User: The target is biofilm peroxide resistance protein BsmA, from Enterobacterales.

Target sequence: MLRALPAVTFSLSVTACGMLSDAPLPPPTEQAQLIGYAQTTTLKKIGTVSVTVSGGPDDADRAIQRQADEKGARYYTIVMKSEKTTLPGTWFSRAVLYR

Starting antibody Fv, with heavy (HC) and light (LC) chains each numbered sequentially: VH: EVQLVESGGGLVQPGRSLRLSCTASGFTFSSYDMDWVRQAPGKGLEWVAEILYGGLVVHTEYAESVKGRFTISRDDSKSIVYLQMNSLRTEDTALYYCTRENQLILGDEDSYYMDVWGKGTTVTVSS VL: DIQMTQSPSSVSASVGDRVTITCRASQSVGTDLNWYQQKPGKAPKLLIYKASTLQSGVPSRFSGSGSGTDFTLTISSLQPEDFASYFCQQSDFPPYTFGGGTKVEME

The two are predicted to dock like this:
């Protein structure tokens, strides 16, 4: 699946056992909710956020959650999370926000 | 020193396909969102497509006029963004620009603008 | 899609003139509005982003203002190198539509 994924419509359906093609969006809550990429196809993107934090991957997750809540998102998906190779103990994460 | 160089344009008949390439240099390509913008002869600018950076899940957006026919993709190991154009129509005739989106890092997601532009590659679709 | 209506479509002006170009969005885009300059035969160049922030290297005679639906680009004293086309673009959310452009030309 390396040649030109039909990324808009099919990127996850071939591997979809982990992406849960049957999973409905969770009901809205007062906090933004992390969802899978396959669940975003009907949602309106309202922005992106990025964080760089000291600590571990959970610290990056908490920072993303806080940013998503502050921006008023109902849902978000994390599209990148990695430790910086030049700064051990520093984590970068990026999420797409939805209404 | 930051550069975007497009290639792959040409003259084709309606219904055929072309793939455009844009080679990036002078910046960390894998940390930037990329776009295609086109300009028909003597006309204004039309945004075509966006592809986000950020891992295995590909996030793309398309103008309605090209949705279903065009596919944007990227290869971060080669620093190239592509535009696969299928089922070409005469109204797709344009100069196609590759652009780099800038955004503020660390909590400012609402600052999107195209700060680097290539010179463009010409696509002519005519019978 | 958000339609961006730019006016005038062209303006004839002399060096030293004050030139004002307007851009109207069909719905609010907050301050997510950019301005680009395009000289003949060249790629567009970013002038202003976020409605009023000048890009690095852009002369201070350029200024942008507005929020919501109504935006203005002003050239306070037109210089010979400013004869070009100018485009607004909303960047609030995709599709990131452009205005139809304004050609600033010598009288």

Reply: All structures and binding outcomes here are computational predictions, and none is confirmed by measurement.

User: What happens in the first step, HC E50K with HC L106S?

Reply: Computed binding goes down, so the start remains the incumbent. The changes reverse a charge in CDR-H2 and remove a hydrophobic side chain from CDR-H3. Neither design has a reliably modelled position on BsmA, so contacts cannot explain the loss.

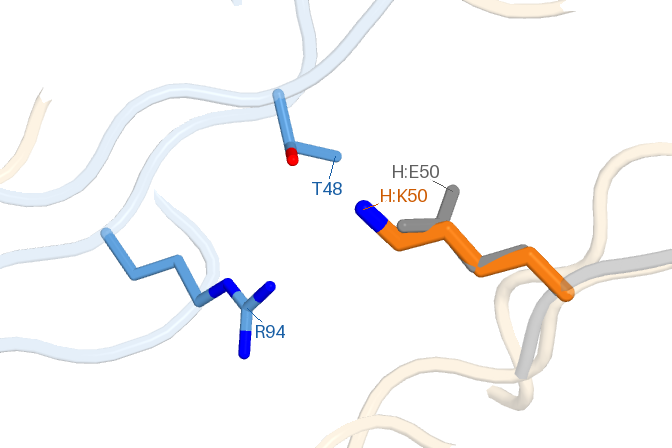
HC E50K near target T48 and R94, with the old binder laid onto the new pose; the old side chain is gray, the new one orange and target residues blue. Dashes in these pictures mark polar contacts in a single prediction; a bond that most other predictions lack is treated as absent in the text.

User: What about HC L52Y and HC V57R?

Reply: The pair is predicted to be deleterious and is dropped. It adds an aromatic ring and a long, positive side chain to CDR-H2, but what they would meet remains uncertain.

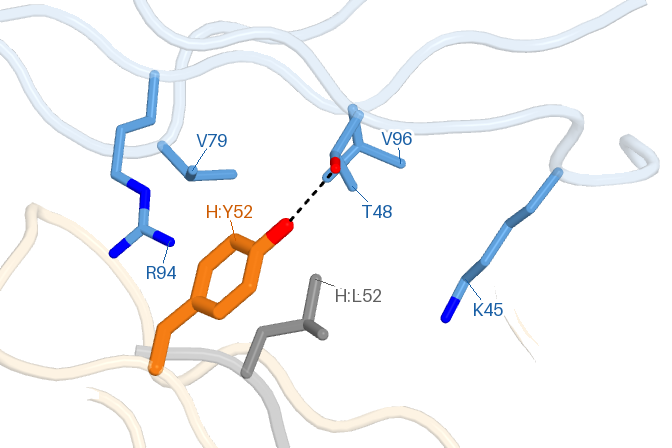
HC L52Y with target K45, T48, V79, R94 and V96.

User: And HC G54K with HC G55S?

Reply: Predicted affinity decreases, and the start stays. Replacing adjacent glycines may restrict how CDR-H2 bends, though there is no dependable complex to check that against.

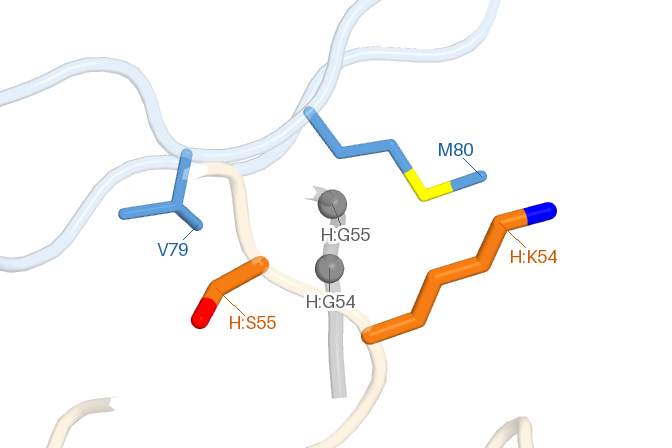
HC G54K and G55S with target V79 and M80.

User: How do HC D33E and HC H59Y fare?

Reply: The modelled interaction gets weaker, so neither is kept. An acidic side chain lengthens in CDR-H1 and a ring grows in CDR-H2. With the binding geometry unresolved, the cause is unclear.

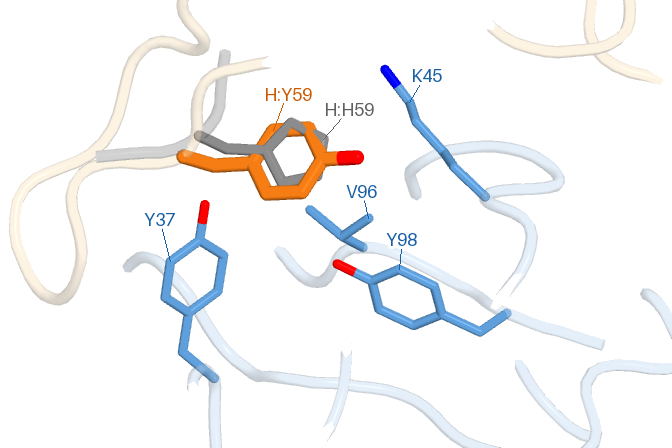
HC H59Y with target Y37, K45, V96 and Y98.

User: What do HC V58I and HC E109Q do?

Reply: They are predicted to be neutral, leaving the start in place. Adding a carbon in CDR-H2 and removing a negative charge from CDR-H3 still yields no trustworthy placement.

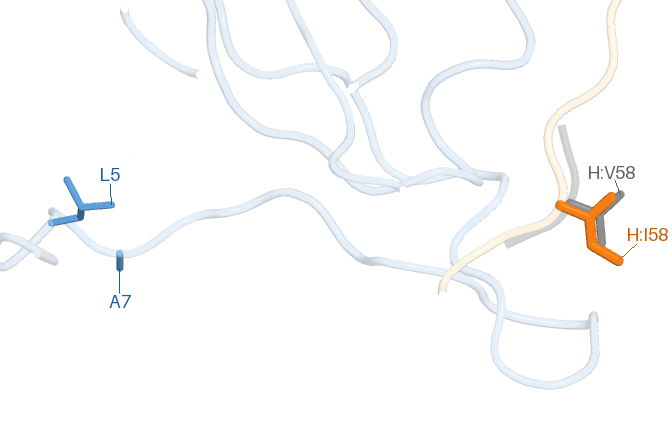
HC V58I with target L5 and A7.

User: And HC L106I with LC F93D?

Reply: Computed binding is about the same, and the incumbent holds. A branch shifts in a CDR-H3 side chain and an acid replaces an aromatic ring in CDR-L3, while the interface stays undefined.

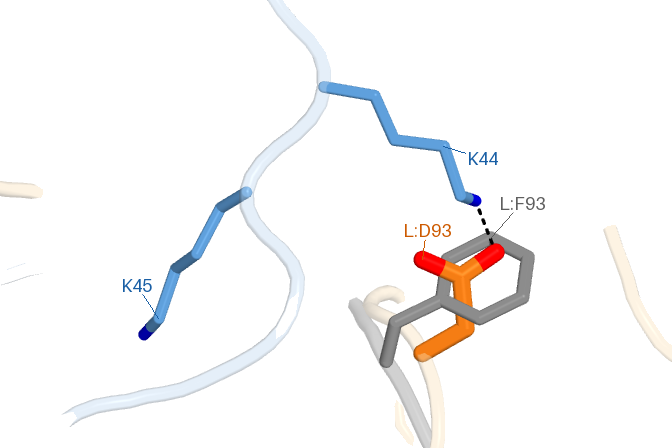
LC F93D with target K44 and K45.

User: What comes of HC V57H and LC F93L?

Reply: Predicted affinity increases greatly, making this the incumbent. The complex is now well defined: HC H57 rests against target Y37 and V79, and LC L93 against target I46. Histidine's ring plausibly suits the tyrosine, as leucine suits the aliphatic isoleucine, but their contributions cannot be separated.

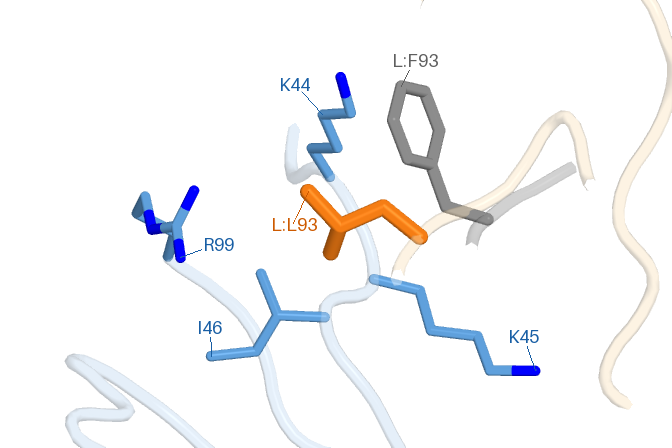
LC F93L with target K44, K45, I46 and R99.

User: From there, what about HC Y53L and HC D110W?

Reply: Computed binding goes down, and both are discarded. HC L53 keeps the tyrosine's contact with target M80 but loses its packing and backbone hydrogen bond with target R94. HC W110 still meets target K71 and also reaches T48, while HC H59 gains a hydrogen bond to target Y37. Losing the arginine contacts, or the acid beside the lysine, may outweigh those additions.

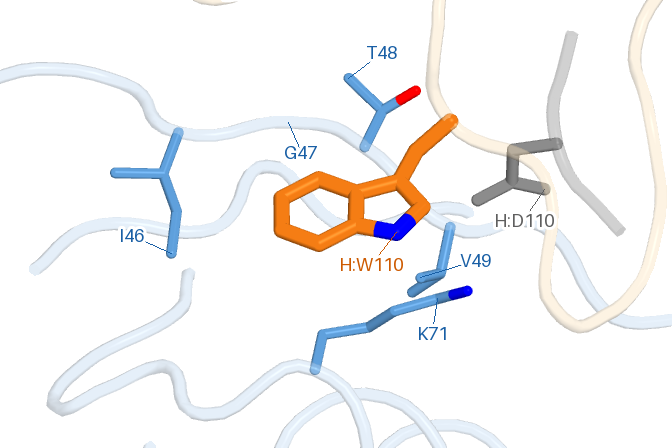
HC D110W with target I46, G47, T48, V49 and K71.

User: How about HC I105V with LC L93D?

Reply: This step is predicted to be neutral, so the incumbent stands. The shorter HC V105 lets go of target S50. LC D93 trades leucine's packing against target I46 for glancing contact with K44, K45 and I46. Attraction to those lysines might offset the lost hydrophobic contact.

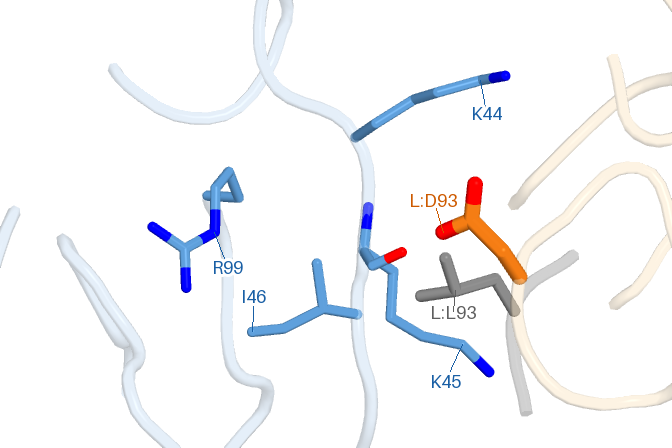
LC L93D with target K44, K45, I46 and R99.

User: And HC Y53V with HC I105Q?

Reply: The modelled interaction gets stronger, and both carry forward. HC V53 gives up packing against target R94 but retains the backbone hydrogen bond to it and the contact with M80. HC Q105 leaves target S50. Elsewhere, HC H57 gains a backbone hydrogen bond with target V79, HC H59 bonds to target Y37, and HC L104 meets target R94. The benefit may come from the surrounding loops settling closer.

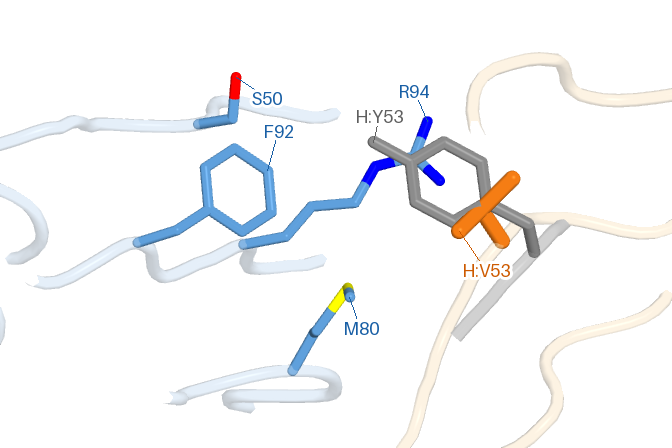
HC Y53V with target S50, M80, F92 and R94.

User: What follows from HC G55S and HC Q105I?

Reply: Computed binding goes up, giving a new incumbent. HC S55 keeps glycine's backbone hydrogen bond with target V79, and HC 105 makes no lasting contact before or after. The backbone bond between HC H57 and target V79 disappears, as does packing of HC L104 against target R94 and HC E109 against target V49. The contacts do not explain this gain.

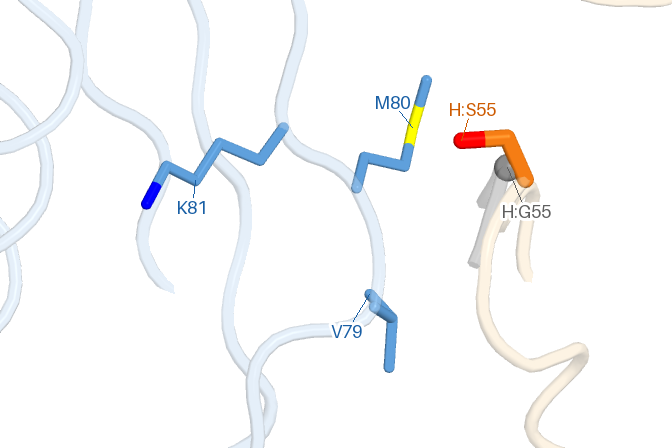
HC G55S with target V79, M80 and K81.

User: What about HC V53Y and HC L56P?

Reply: Predicted affinity decreases sharply, so neither stays. HC L56 lies against target I78, V79 and M80 and bonds to the V79 backbone, whereas proline only grazes V79. HC S55 loses its backbone bond there too. Proline has no amide hydrogen to donate and probably disrupts pairing with this target strand. The loss comes despite HC Y53 regaining packing against target R94 and HC D108 forming a hydrogen bond to target Q67.

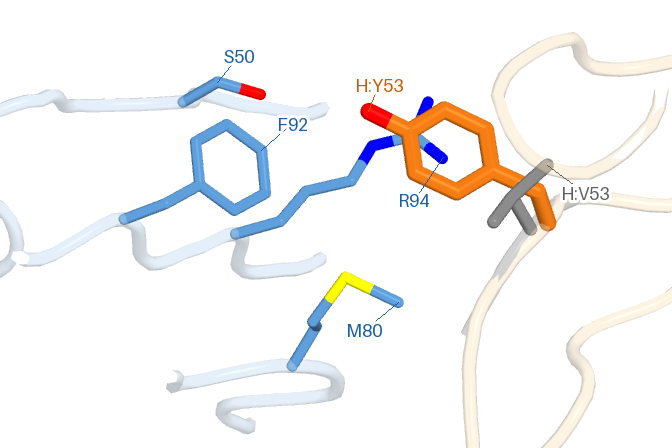
HC V53Y with target S50, M80, F92 and R94.

User: How do HC S55T and HC L106I fare?

Reply: They are predicted to be beneficial and join the incumbent. HC T55 preserves the backbone bond with target V79, and HC I106 reaches target F92, where leucine had no persistent contact. The added hydrophobic packing could help, as could a loop stiffened by branched threonine, but this step isolates neither.

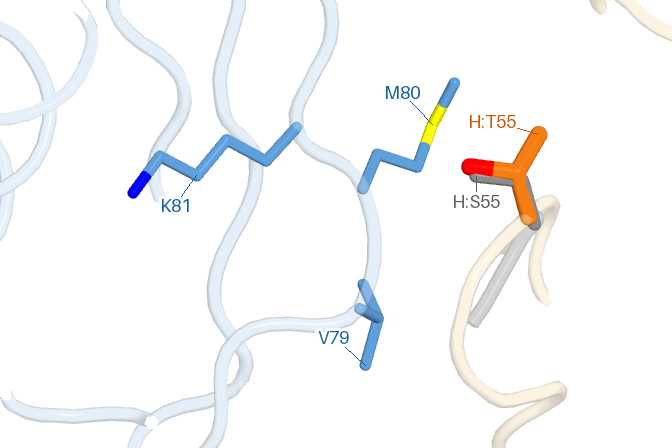
HC S55T with target V79, M80 and K81.

User: And HC H57L with HC D110Q?

Reply: The modelled interaction gets much weaker, and the pair is rejected. HC L57 still touches target Y37 and V79 and adds T77, but lacks the backbone bond with V79 that histidine again makes in the incumbent. HC Q110 rests against target T48 instead of forming aspartate's salt bridge with K71. New packing apparently cannot replace these polar interactions.

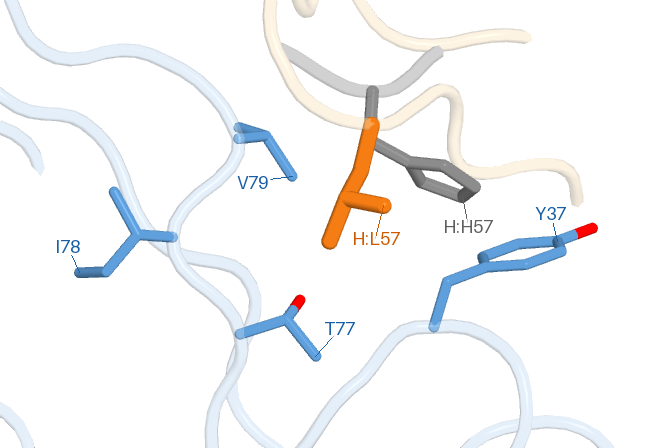
HC H57L with target Y37, T77, I78 and V79.

User: What do HC L56Y and HC E109W do?

Reply: Computed binding goes down steeply, so the incumbent remains. HC Y56 keeps the backbone bond and contact with target I78, but its packing shifts from V79 and M80 to K81. HC W109, replacing an unengaged glutamate, spreads across target I46 through V49, K71 and L97. Neighboring residues add contacts, although HC V53 loses its hydrogen bond to target R94. The bulky rings may distort the fit even while covering more surface.

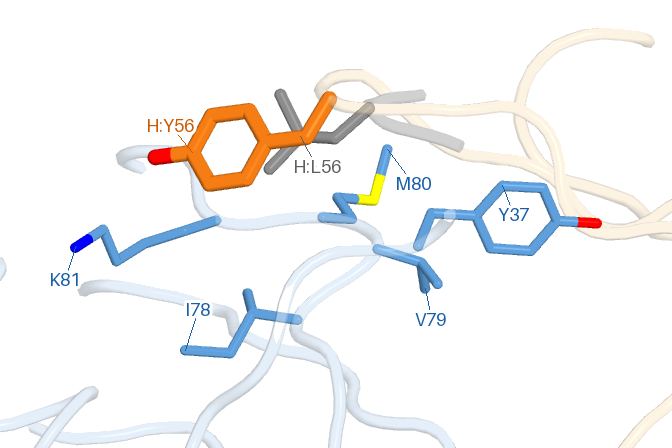
HC L56Y with target Y37, I78, V79, M80 and K81.

User: And HC L56P with HC E109S?

Reply: This pair is predicted to be strongly deleterious and is set aside. HC P56 loses leucine's packing and backbone bond, and HC H57 stops packing against target V79. HC S109 merely brushes target T48, V49 and K71, while the HC V58 backbone gains a hydrogen bond to target Y37. Every replacement of HC L56 accompanies a large predicted loss, suggesting that leucine's fit matters, although it never changes alone.

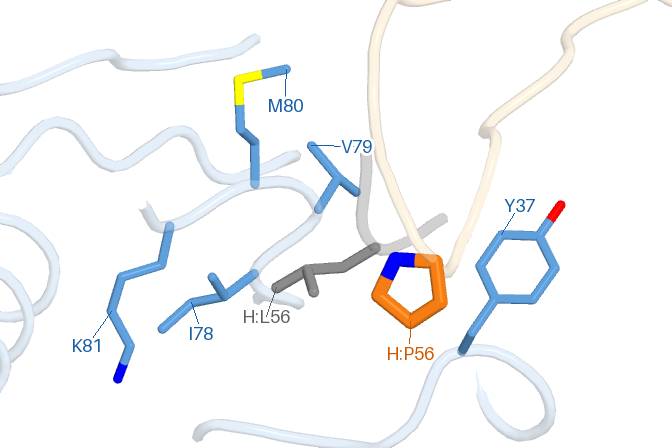
HC L56P with target Y37, I78, V79, M80 and K81.

User: Which design is best overall?

Reply: The incumbent from step 13, whose predicted affinity is far above the start's. It differs by HC Y53V, G55T, V57H and L106I, plus LC F93L.

Its sequence: VH: EVQLVESGGGLVQPGRSLRLSCTASGFTFSSYDMDWVRQAPGKGLEWVAEILVGTLHVHTEYAESVKGRFTISRDDSKSIVYLQMNSLRTEDTALYYCTRENQLIIGDEDSYYMDVWGKGTTVTVSS VL: DIQMTQSPSSVSASVGDRVTITCRASQSVGTDLNWYQQKPGKAPKLLIYKASTLQSGVPSRFSGSGSGTDFTLTISSLQPEDFASYFCQQSDLPPYTFGGGTKVEME

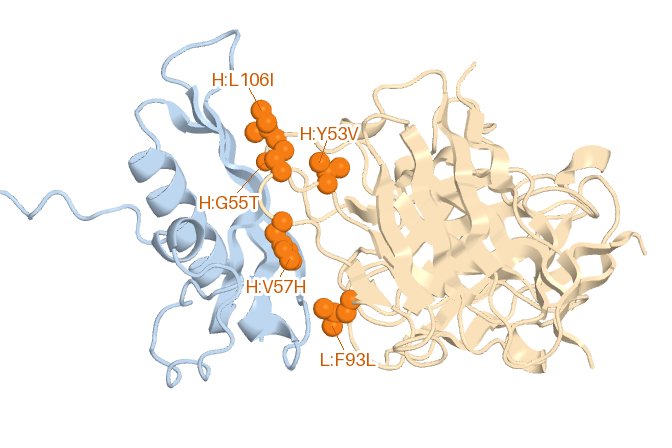
The whole final complex, with the target pale blue, the binder pale orange and side chains that differ from the start as orange spheres.

User: What does BsmA want from a binder?

Reply: The predictions favor a CDR-H2 whose backbone, at HC 55 to 57, hydrogen-bonds with target V79. They prefer threonine at HC 55, leucine at HC 56 against target I78 to M80, and histidine at HC 57 beside target Y37. Modest aliphatic side chains cover other hydrophobic spots: HC V53 on target M80, HC I106 on target F92 and LC L93 on target I46, though aspartate appears tolerated at LC 93.

Acids answer the target's positive charges in the model, pairing HC D33 with target R94, HC E50 with target K45 and HC D110 with target K71. Polar rings add hydrogen bonds, from HC H59 to target Y98, HC Y112 to target T48 and LC Y96 to target K45.

Because the changes come in pairs, these preferences are inferences. The predictions argue against proline or tyrosine at HC 56, reversing the charge at HC 50, and trading backbone bonds or the HC 110 acid for extra packing.